The target was a gp53-like domain-containing protein from Escherichia.

Target sequence: QNGTLQSNKPVNVAGQVTPSDYGNFDSRYQAKNTASKAANGWHKDVSTGLITQWGYISNAGAGLTFPIAFPSACVNITITNAHGRFDYSIAVKSLSNTGATFNSEGNGNMYWTAIGY

Starting minibinder sequence: SKRVVRKVREYLEDMRDNVDPVAALFQESPPSKAMKAQYIKEAKANIKFIEKVIKKYAGDPDVAELLAELKKVIKKFKALIAEIKSN

Here is the predicted structure of the unmutated complex.
Amino acid sequence: QNGTLQSNKPVNVAGQVTPSDYGNFDSRYQAKNTASKAANGWHKDVSTGLITQWGYISNAGAGLTFPIAFPSACVNITITNAHGRFDYSIAVKSLSNTGATFNSEGNGNMYWTAIGY
Amino acid sequence: SKRVVRKVREYLEDMRDNVDPVAALFQESPPSKAMKAQYIKEAKANIKFIEKVIKKYAGDPDVAELLAELKKVIKKFKALIAEIKSN
Repeated sequence: QNGTLQSNKPVNVAGQVTPSDYGNFDSRYQAKNTASKAANGWHKDVSTGLITQWGYISNAGAGLTFPIAFPSACVNITITNAHGRFDYSIAVKSLSNTGATFNSEGNGNMYWTAIGY
Repeated sequence: SKRVVRKVREYLEDMRDNVDPVAALFQESPPSKAMKAQYIKEAKANIKFIEKVIKKYAGDPDVAELLAELKKVIKKFKALIAEIKSN
């Protein structure tokens, strides 16, 4: 008589279940993550909002614009000199939601990883 | 000097490593619009860096041949920019 199916036993459905409202399912299941899997790419953990981005830059003096902007903050960038030459220093000058700037000797080519939300 | 020759040679090697692999990658997997803009910024910065190196060591016969090779790399970066803009 009411529109509610009630069962205190397991329910086996051979086909798809297509609810019009996923509300109680959403609280139990993680939202799907998204990514751009590329040489300069990113990954979003949608349930937490944490974003990781990565790439390579061939001249730190150009500055870096991230593949996507962090909605709230970029909290850290880690850089590695791409050529392994000890007489090139690279320093992070500024870090923002959209990118970073650097001071460098030479061209400052490097790999980078950024994390934020 | 021997130290100057080594430094300019290292700059030449770095610049070659930064132009040829990017051109090859672009051929196999064209970059997104955002990555095109980033690659153009980097190429322009590398050209400006090379121009500074050429100016700084102009007139030093020990590196004249290396500076000539760096001028060729500027042409490669300019060609890369043109290719990116034409997609």

Every structure and every effect on binding described here was computed, not measured.

The first variant, S29Q/A34V, altered a loop residue and a helix 2 residue of the binder, neither in stable contact with the target. The pair seemed favorable to predicted binding, and the variant became the reference, the design on which further mutations were made. V34 rested against target P67, while Q29 only grazed target K37 and A38. A hydrophobic fit between valine and proline was a plausible cause, though neither mutation was tested alone.

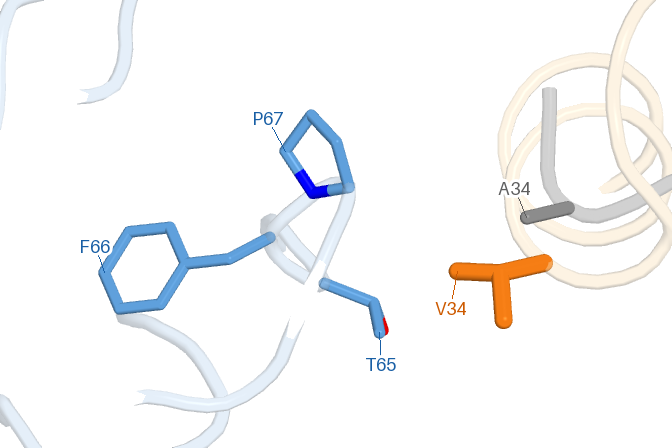
A34V beside target T65, F66 and P67, with the old side chain in gray, the new one in orange and target residues in blue. Only one of the repeated predictions is pictured each time, with dashes for its possible hydrogen bonds; only those that persist from model to model count as bonds in the text.

R3L replaced a helix 1 arginine that lay away from the target. Against the reference, predicted binding was a tie, and the mutation was not kept. The leucine also made no contact, which probably explained the indifference.

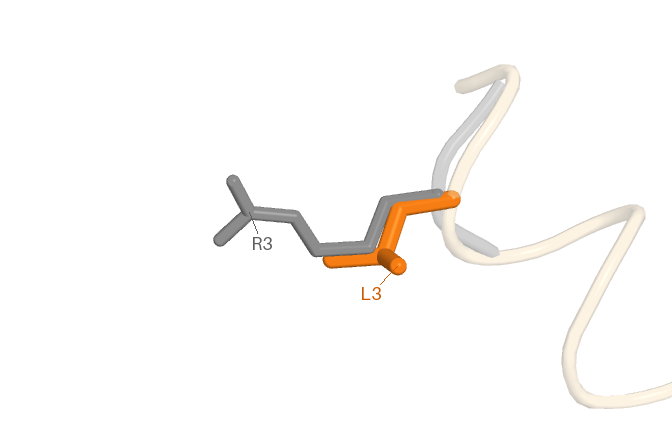
R3L, with no target residue near enough to be drawn.

Y39E removed a helix 2 tyrosine that hydrogen-bonded to target N40. In essence, it left predicted binding as it was, and the reference stood. The glutamate had no lasting partner, suggesting that the bond to N40 contributed little.

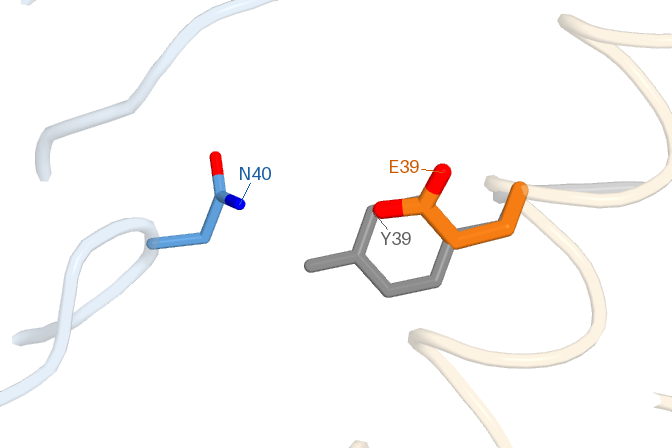
Y39E beside target N40.

E10A/Q29M changed a helix 1 glutamate salt-bridged to target R85, along with the loop glutamine near target K37 and A38. All told, the variant was predicted to bind more weakly and was dropped. A10 still touched R85 but could not pair with its charge, and M29 made no stable contact. Either loss could have been responsible.

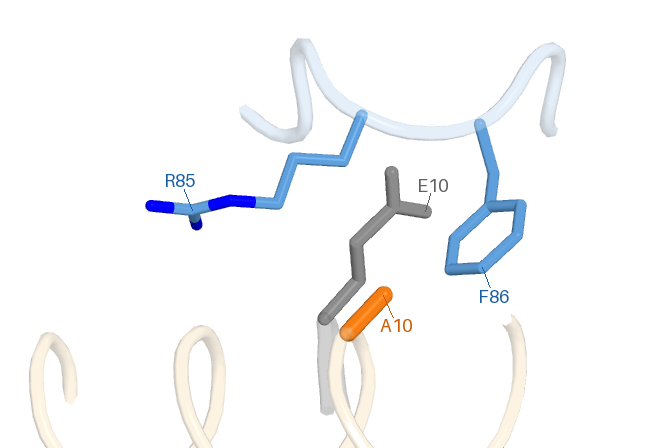
E10A beside target R85 and F86.

E42D shortened a helix 2 glutamate that lay against target I57 and hydrogen-bonded to the backbone and side chain of target S58. The predicted consequence was weakened binding, so E42 stayed. Aspartate kept the S58 bonds but leaned on S58 and N59 instead of I57. Elsewhere, despite some new contacts, binder N18 and K41 lost their hydrogen bonds to target Y56 and T65. With the charge unchanged, the likely cause was reach: a shorter side chain may have held S58 only by disturbing its surroundings.

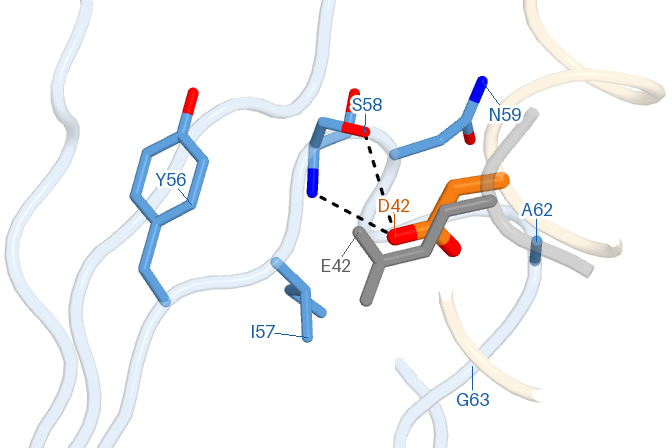
E42D among target Y56, I57, S58 and N59.

M15E/F49W altered a helix 1 methionine that touched target N107 and a helix 2 phenylalanine that covered target G106 and N107. In the prediction the pair appeared favorable to binding, and it was carried forward. E15 now hydrogen-bonded to N107, and W49 covered the same residues as its predecessor. A polar partner for the asparagine amide and a broader ring over the glycine could each have helped.

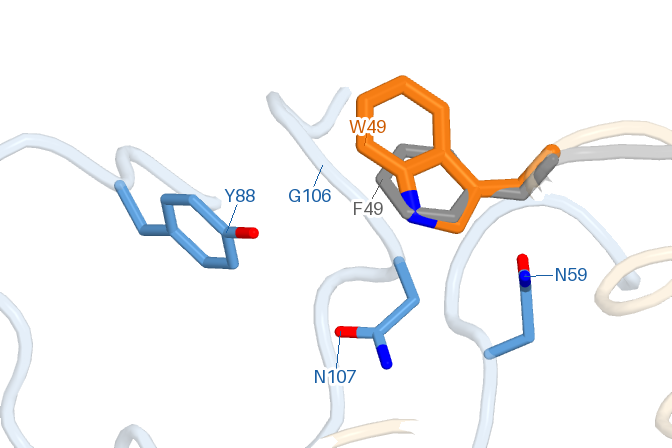
F49W beside target G106 and N107.

E10V/Y11F made two helix 1 residues nonpolar; both had brushed target R85, and Y11 also target Y88. In predicted binding, the advantage went to the reference. V10 lay against target G84 and R85, and F11 against target N107. These contacts apparently did not make up for removing a carboxylate and a hydroxyl near the arginine.

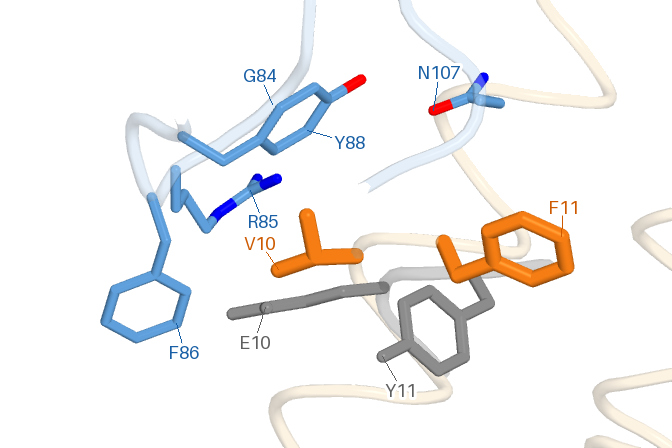
E10V/Y11F among target G84, R85, F86, Y88 and N107.

E15K/Q38D reversed the charge of the binder residue bonded to target N107 and replaced a helix 2 glutamine that touched target L64 and hydrogen-bonded to the backbone of G63 and T65. Its effect was to reduce predicted binding sharply, and it was discarded. The binder could not be placed reliably, so no new contacts could be read. Aspartate is shorter than glutamine and lacks its hydrogen-bond donor, which may have mattered, but the lysine could equally have been at fault.

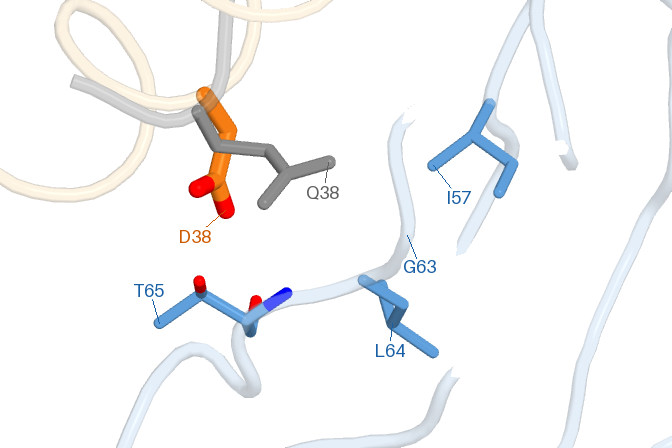
Q38D beside target G63, L64 and T65.

N18H/V34L enlarged a helix 1 asparagine bonded to target Y56 and the S58 backbone, as well as the valine on target P67. Overall, this variant was expected to bind more weakly and was set aside. H18 still touched S58 but bonded to target N107 and N109 instead, while L34 only skimmed target T65, F66 and P67. The smaller residues probably fitted better at one or both sites.

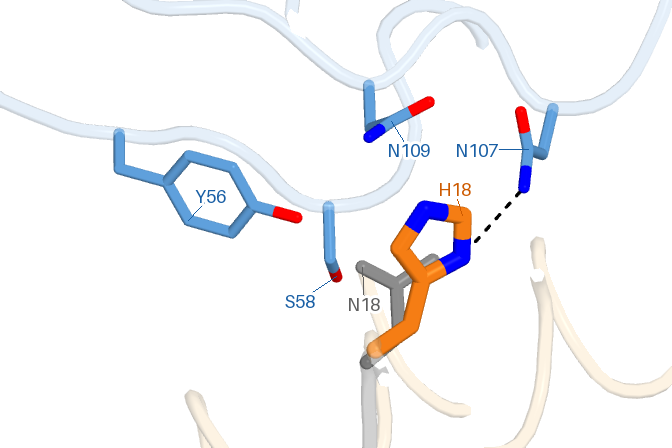
N18H among target Y56, S58, N107 and N109.

Y11H/E42D replaced the tyrosine lightly touching target R85 and Y88 and again shortened the glutamate at target I57 and S58. The computed consequence was greatly weakened binding, and neither mutation was retained. H11 had no stable partner, D42 gave up I57 and the bond to the S58 side chain, and binder Q38 left target L64. E42D had been unfavorable alone in an earlier reference, and the histidine may have added to that cost.

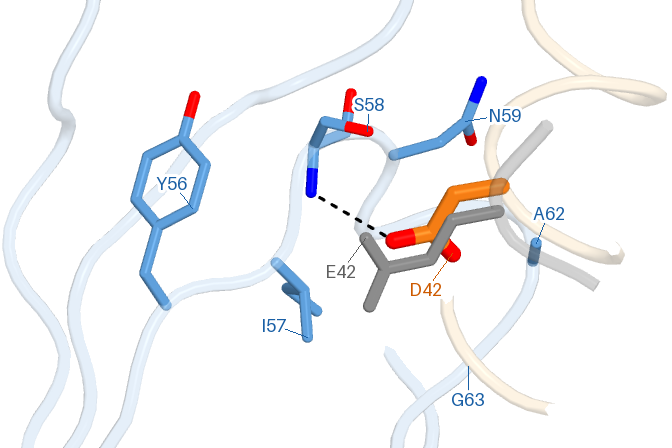
E42D beside target I57, S58, N59 and A62.

E10D shortened the helix 1 glutamate that only grazed target R85. Placed in the reference, it seemed favorable to predicted binding and was adopted. D10 settled against target R85 and F86, binder Y11 also met F86, and binder D17 formed a salt bridge with R85. The shorter acid probably let helix 1 sit more snugly against this loop while keeping a complementary charge.

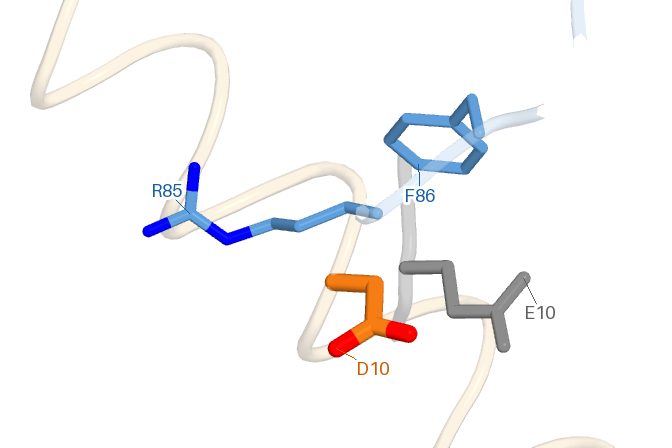
E10D beside target R85 and F86.

Y11T/V34N put small polar residues in place of the tyrosine on target F86 and the valine on target P67. Altogether, the variant was predicted to bind far more weakly and was rejected. N34 hydrogen-bonded to the P67 backbone, but T11 made no lasting contact. Binder D10 left F86 and took over the R85 salt bridge from D17. The loss of nonpolar contact with one or both target rings was a likely cause.

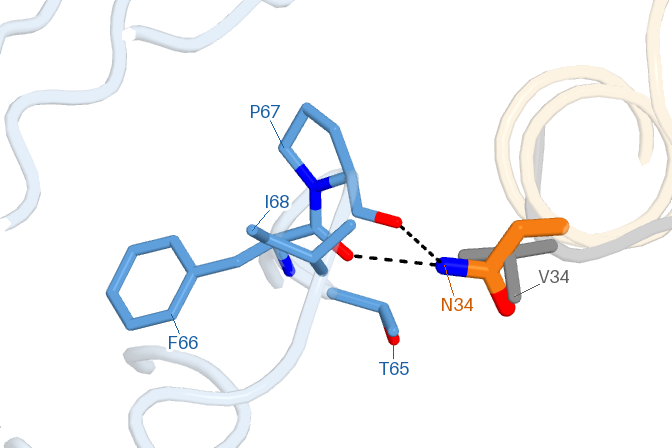
V34N beside target T65, F66, P67 and I68.

D10Y/W49F exchanged the aspartate at target R85 and F86 for tyrosine and restored phenylalanine over target G106 and N107. The result was weaker predicted binding, and the reference was unchanged. Both new residues kept the same neighbors, but binder D17 lost its salt bridge to R85. Poorer charge pairing, the smaller ring at position 49, or both may have been responsible.

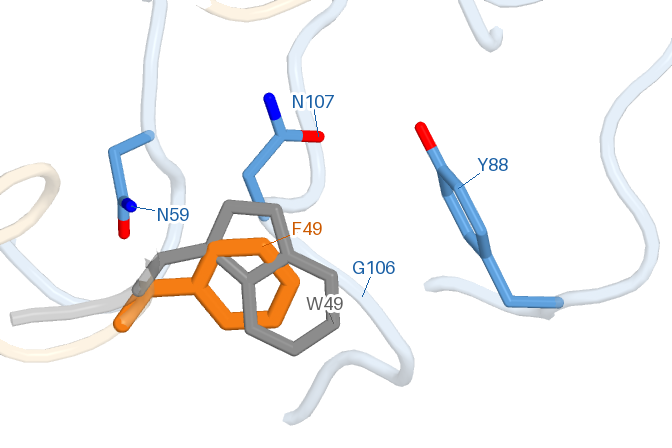
W49F among target N59, Y88, G106 and N107.

P21D replaced a helix 1 proline that had no stable contact with the target. It appeared strongly unfavorable to predicted binding, and the variant was not kept. D21 hydrogen-bonded to target H83, but binder D10 lost contact with target F86, and the hydrogen bonds from binder D14 to target N109 and from the binder A45 backbone to target N59 disappeared. Removing the proline may have changed how the helices sat, at a cost greater than the new bond repaid.

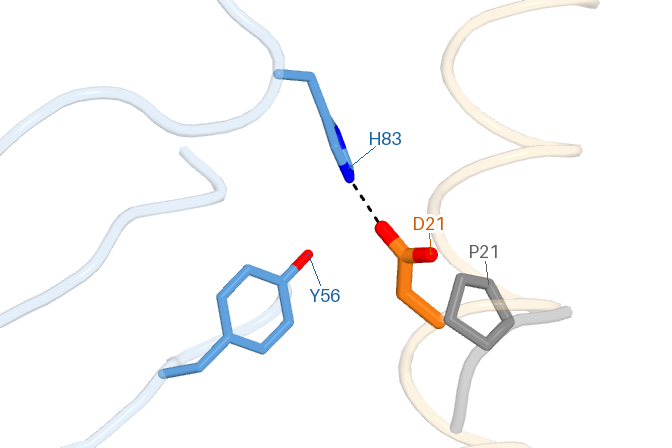
P21D beside target Y56 and H83, with the old binder laid onto the new pose.

D17G/Y39N removed the aspartate salt-bridged to target R85 and the tyrosine bonded to target N40. The predicted advantage lay with the reference, by a wide margin. Neither new residue held a contact, the binder shifted, and its D14 and E15 lost their hydrogen bonds to the target loop bearing N107 and N109. Since Y39E had been tolerated, suspicion fell on the glycine, which removes a charge and tends to destabilize helices, although it was not tested alone.

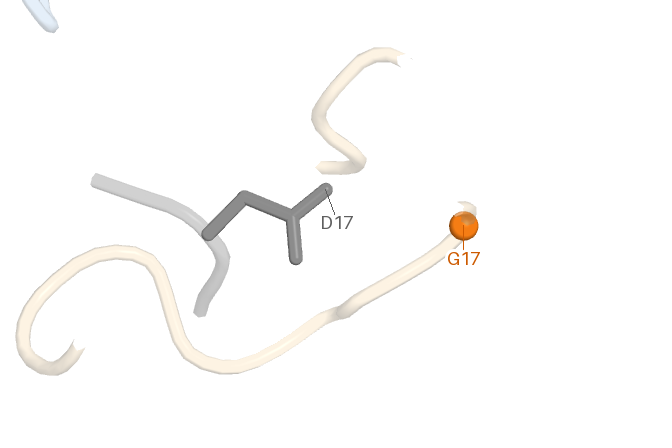
D17G, with the old binder laid onto the new pose and no target residue near enough to be drawn.

P21D/P31D replaced the helix 1 proline together with a proline in the binder's loop, neither of which had a stable target partner. What the pair did was boost predicted binding, and the variant became the reference. D21 bonded to target H83 and lay against Y56. Binder D17, N18 and E28 gained contacts with target H83, N109 and A38, respectively. Because P21D alone had fared so poorly in the same reference, P31D made the difference, yet D31 had no contact to explain it. A change in the loop's shape or flexibility was one possibility.

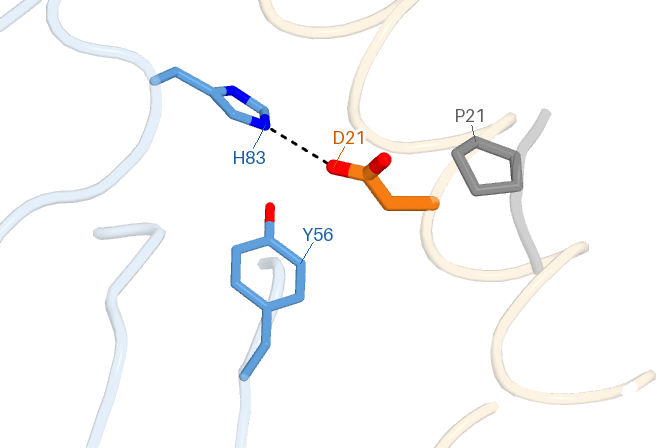
P21D beside target Y56 and H83.

E42K reversed the charge of the glutamate that touched target I57 and bonded to S58. All told, the variant was predicted to bind far more weakly and was abandoned. No dependable binding geometry emerged. Lysine cannot accept hydrogen bonds as a carboxylate does, so it probably could not sustain the attachment at S58.

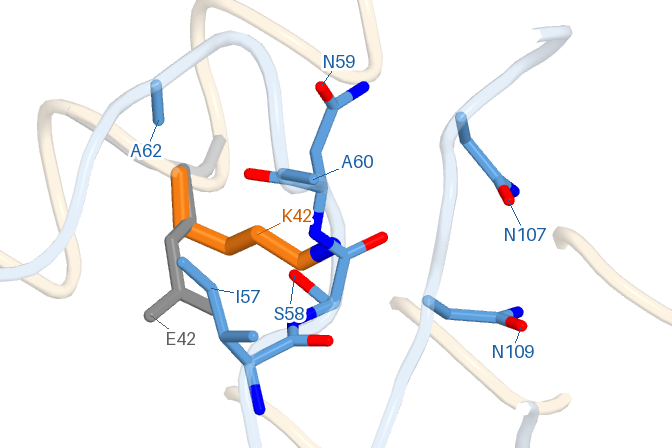
E42K near target I57, S58 and N59, with the variant laid onto the earlier design's pose.

The best design overall was therefore S29Q/A34V/M15E/F49W/E10D/P21D/P31D, which had a confidently modelled interface and was predicted to bind far better than the starting minibinder.

Final sequence: SKRVVRKVRDYLEDERDNVDDVAALFQEQPDSKVMKAQYIKEAKANIKWIEKVIKKYAGDPDVAELLAELKKVIKKFKALIAEIKSN

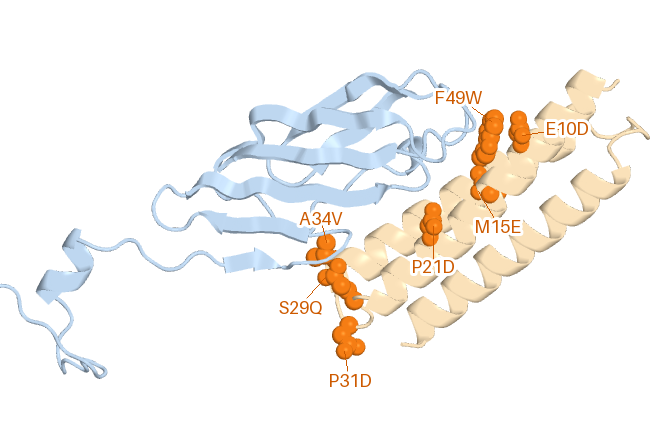
The final complex, with the target in pale blue, the binder in pale orange and side chains that differ from the start as orange spheres.

On this target, the predictions favored an acidic face on binder helix 1: D10, E13, D14 and D17 along the target loop of H83, R85 and F86, with aromatic Y11 on F86. Binder E15 supplied a hydrogen bond to target N107, and compact N18 linked Y56, S58 and N109. On helix 2 they favored a full-length glutamate at position 42 for target I57 and S58, the best isolated requirement, flanked by the amides of Q38 and N46. Valine at position 34 against target P67 and tryptophan at 49 over target G106 and N107 belonged to favored pairs, while D21 was favored only alongside D31. Positions 3 and 39 each tolerated a substitution. The predictions disfavored a shorter or positive residue at 42 and, on the evidence of paired mutations, loss of the acid at 10, 15 or 17, replacement of Y11, N18 or Q38, and a larger or polar residue at 34.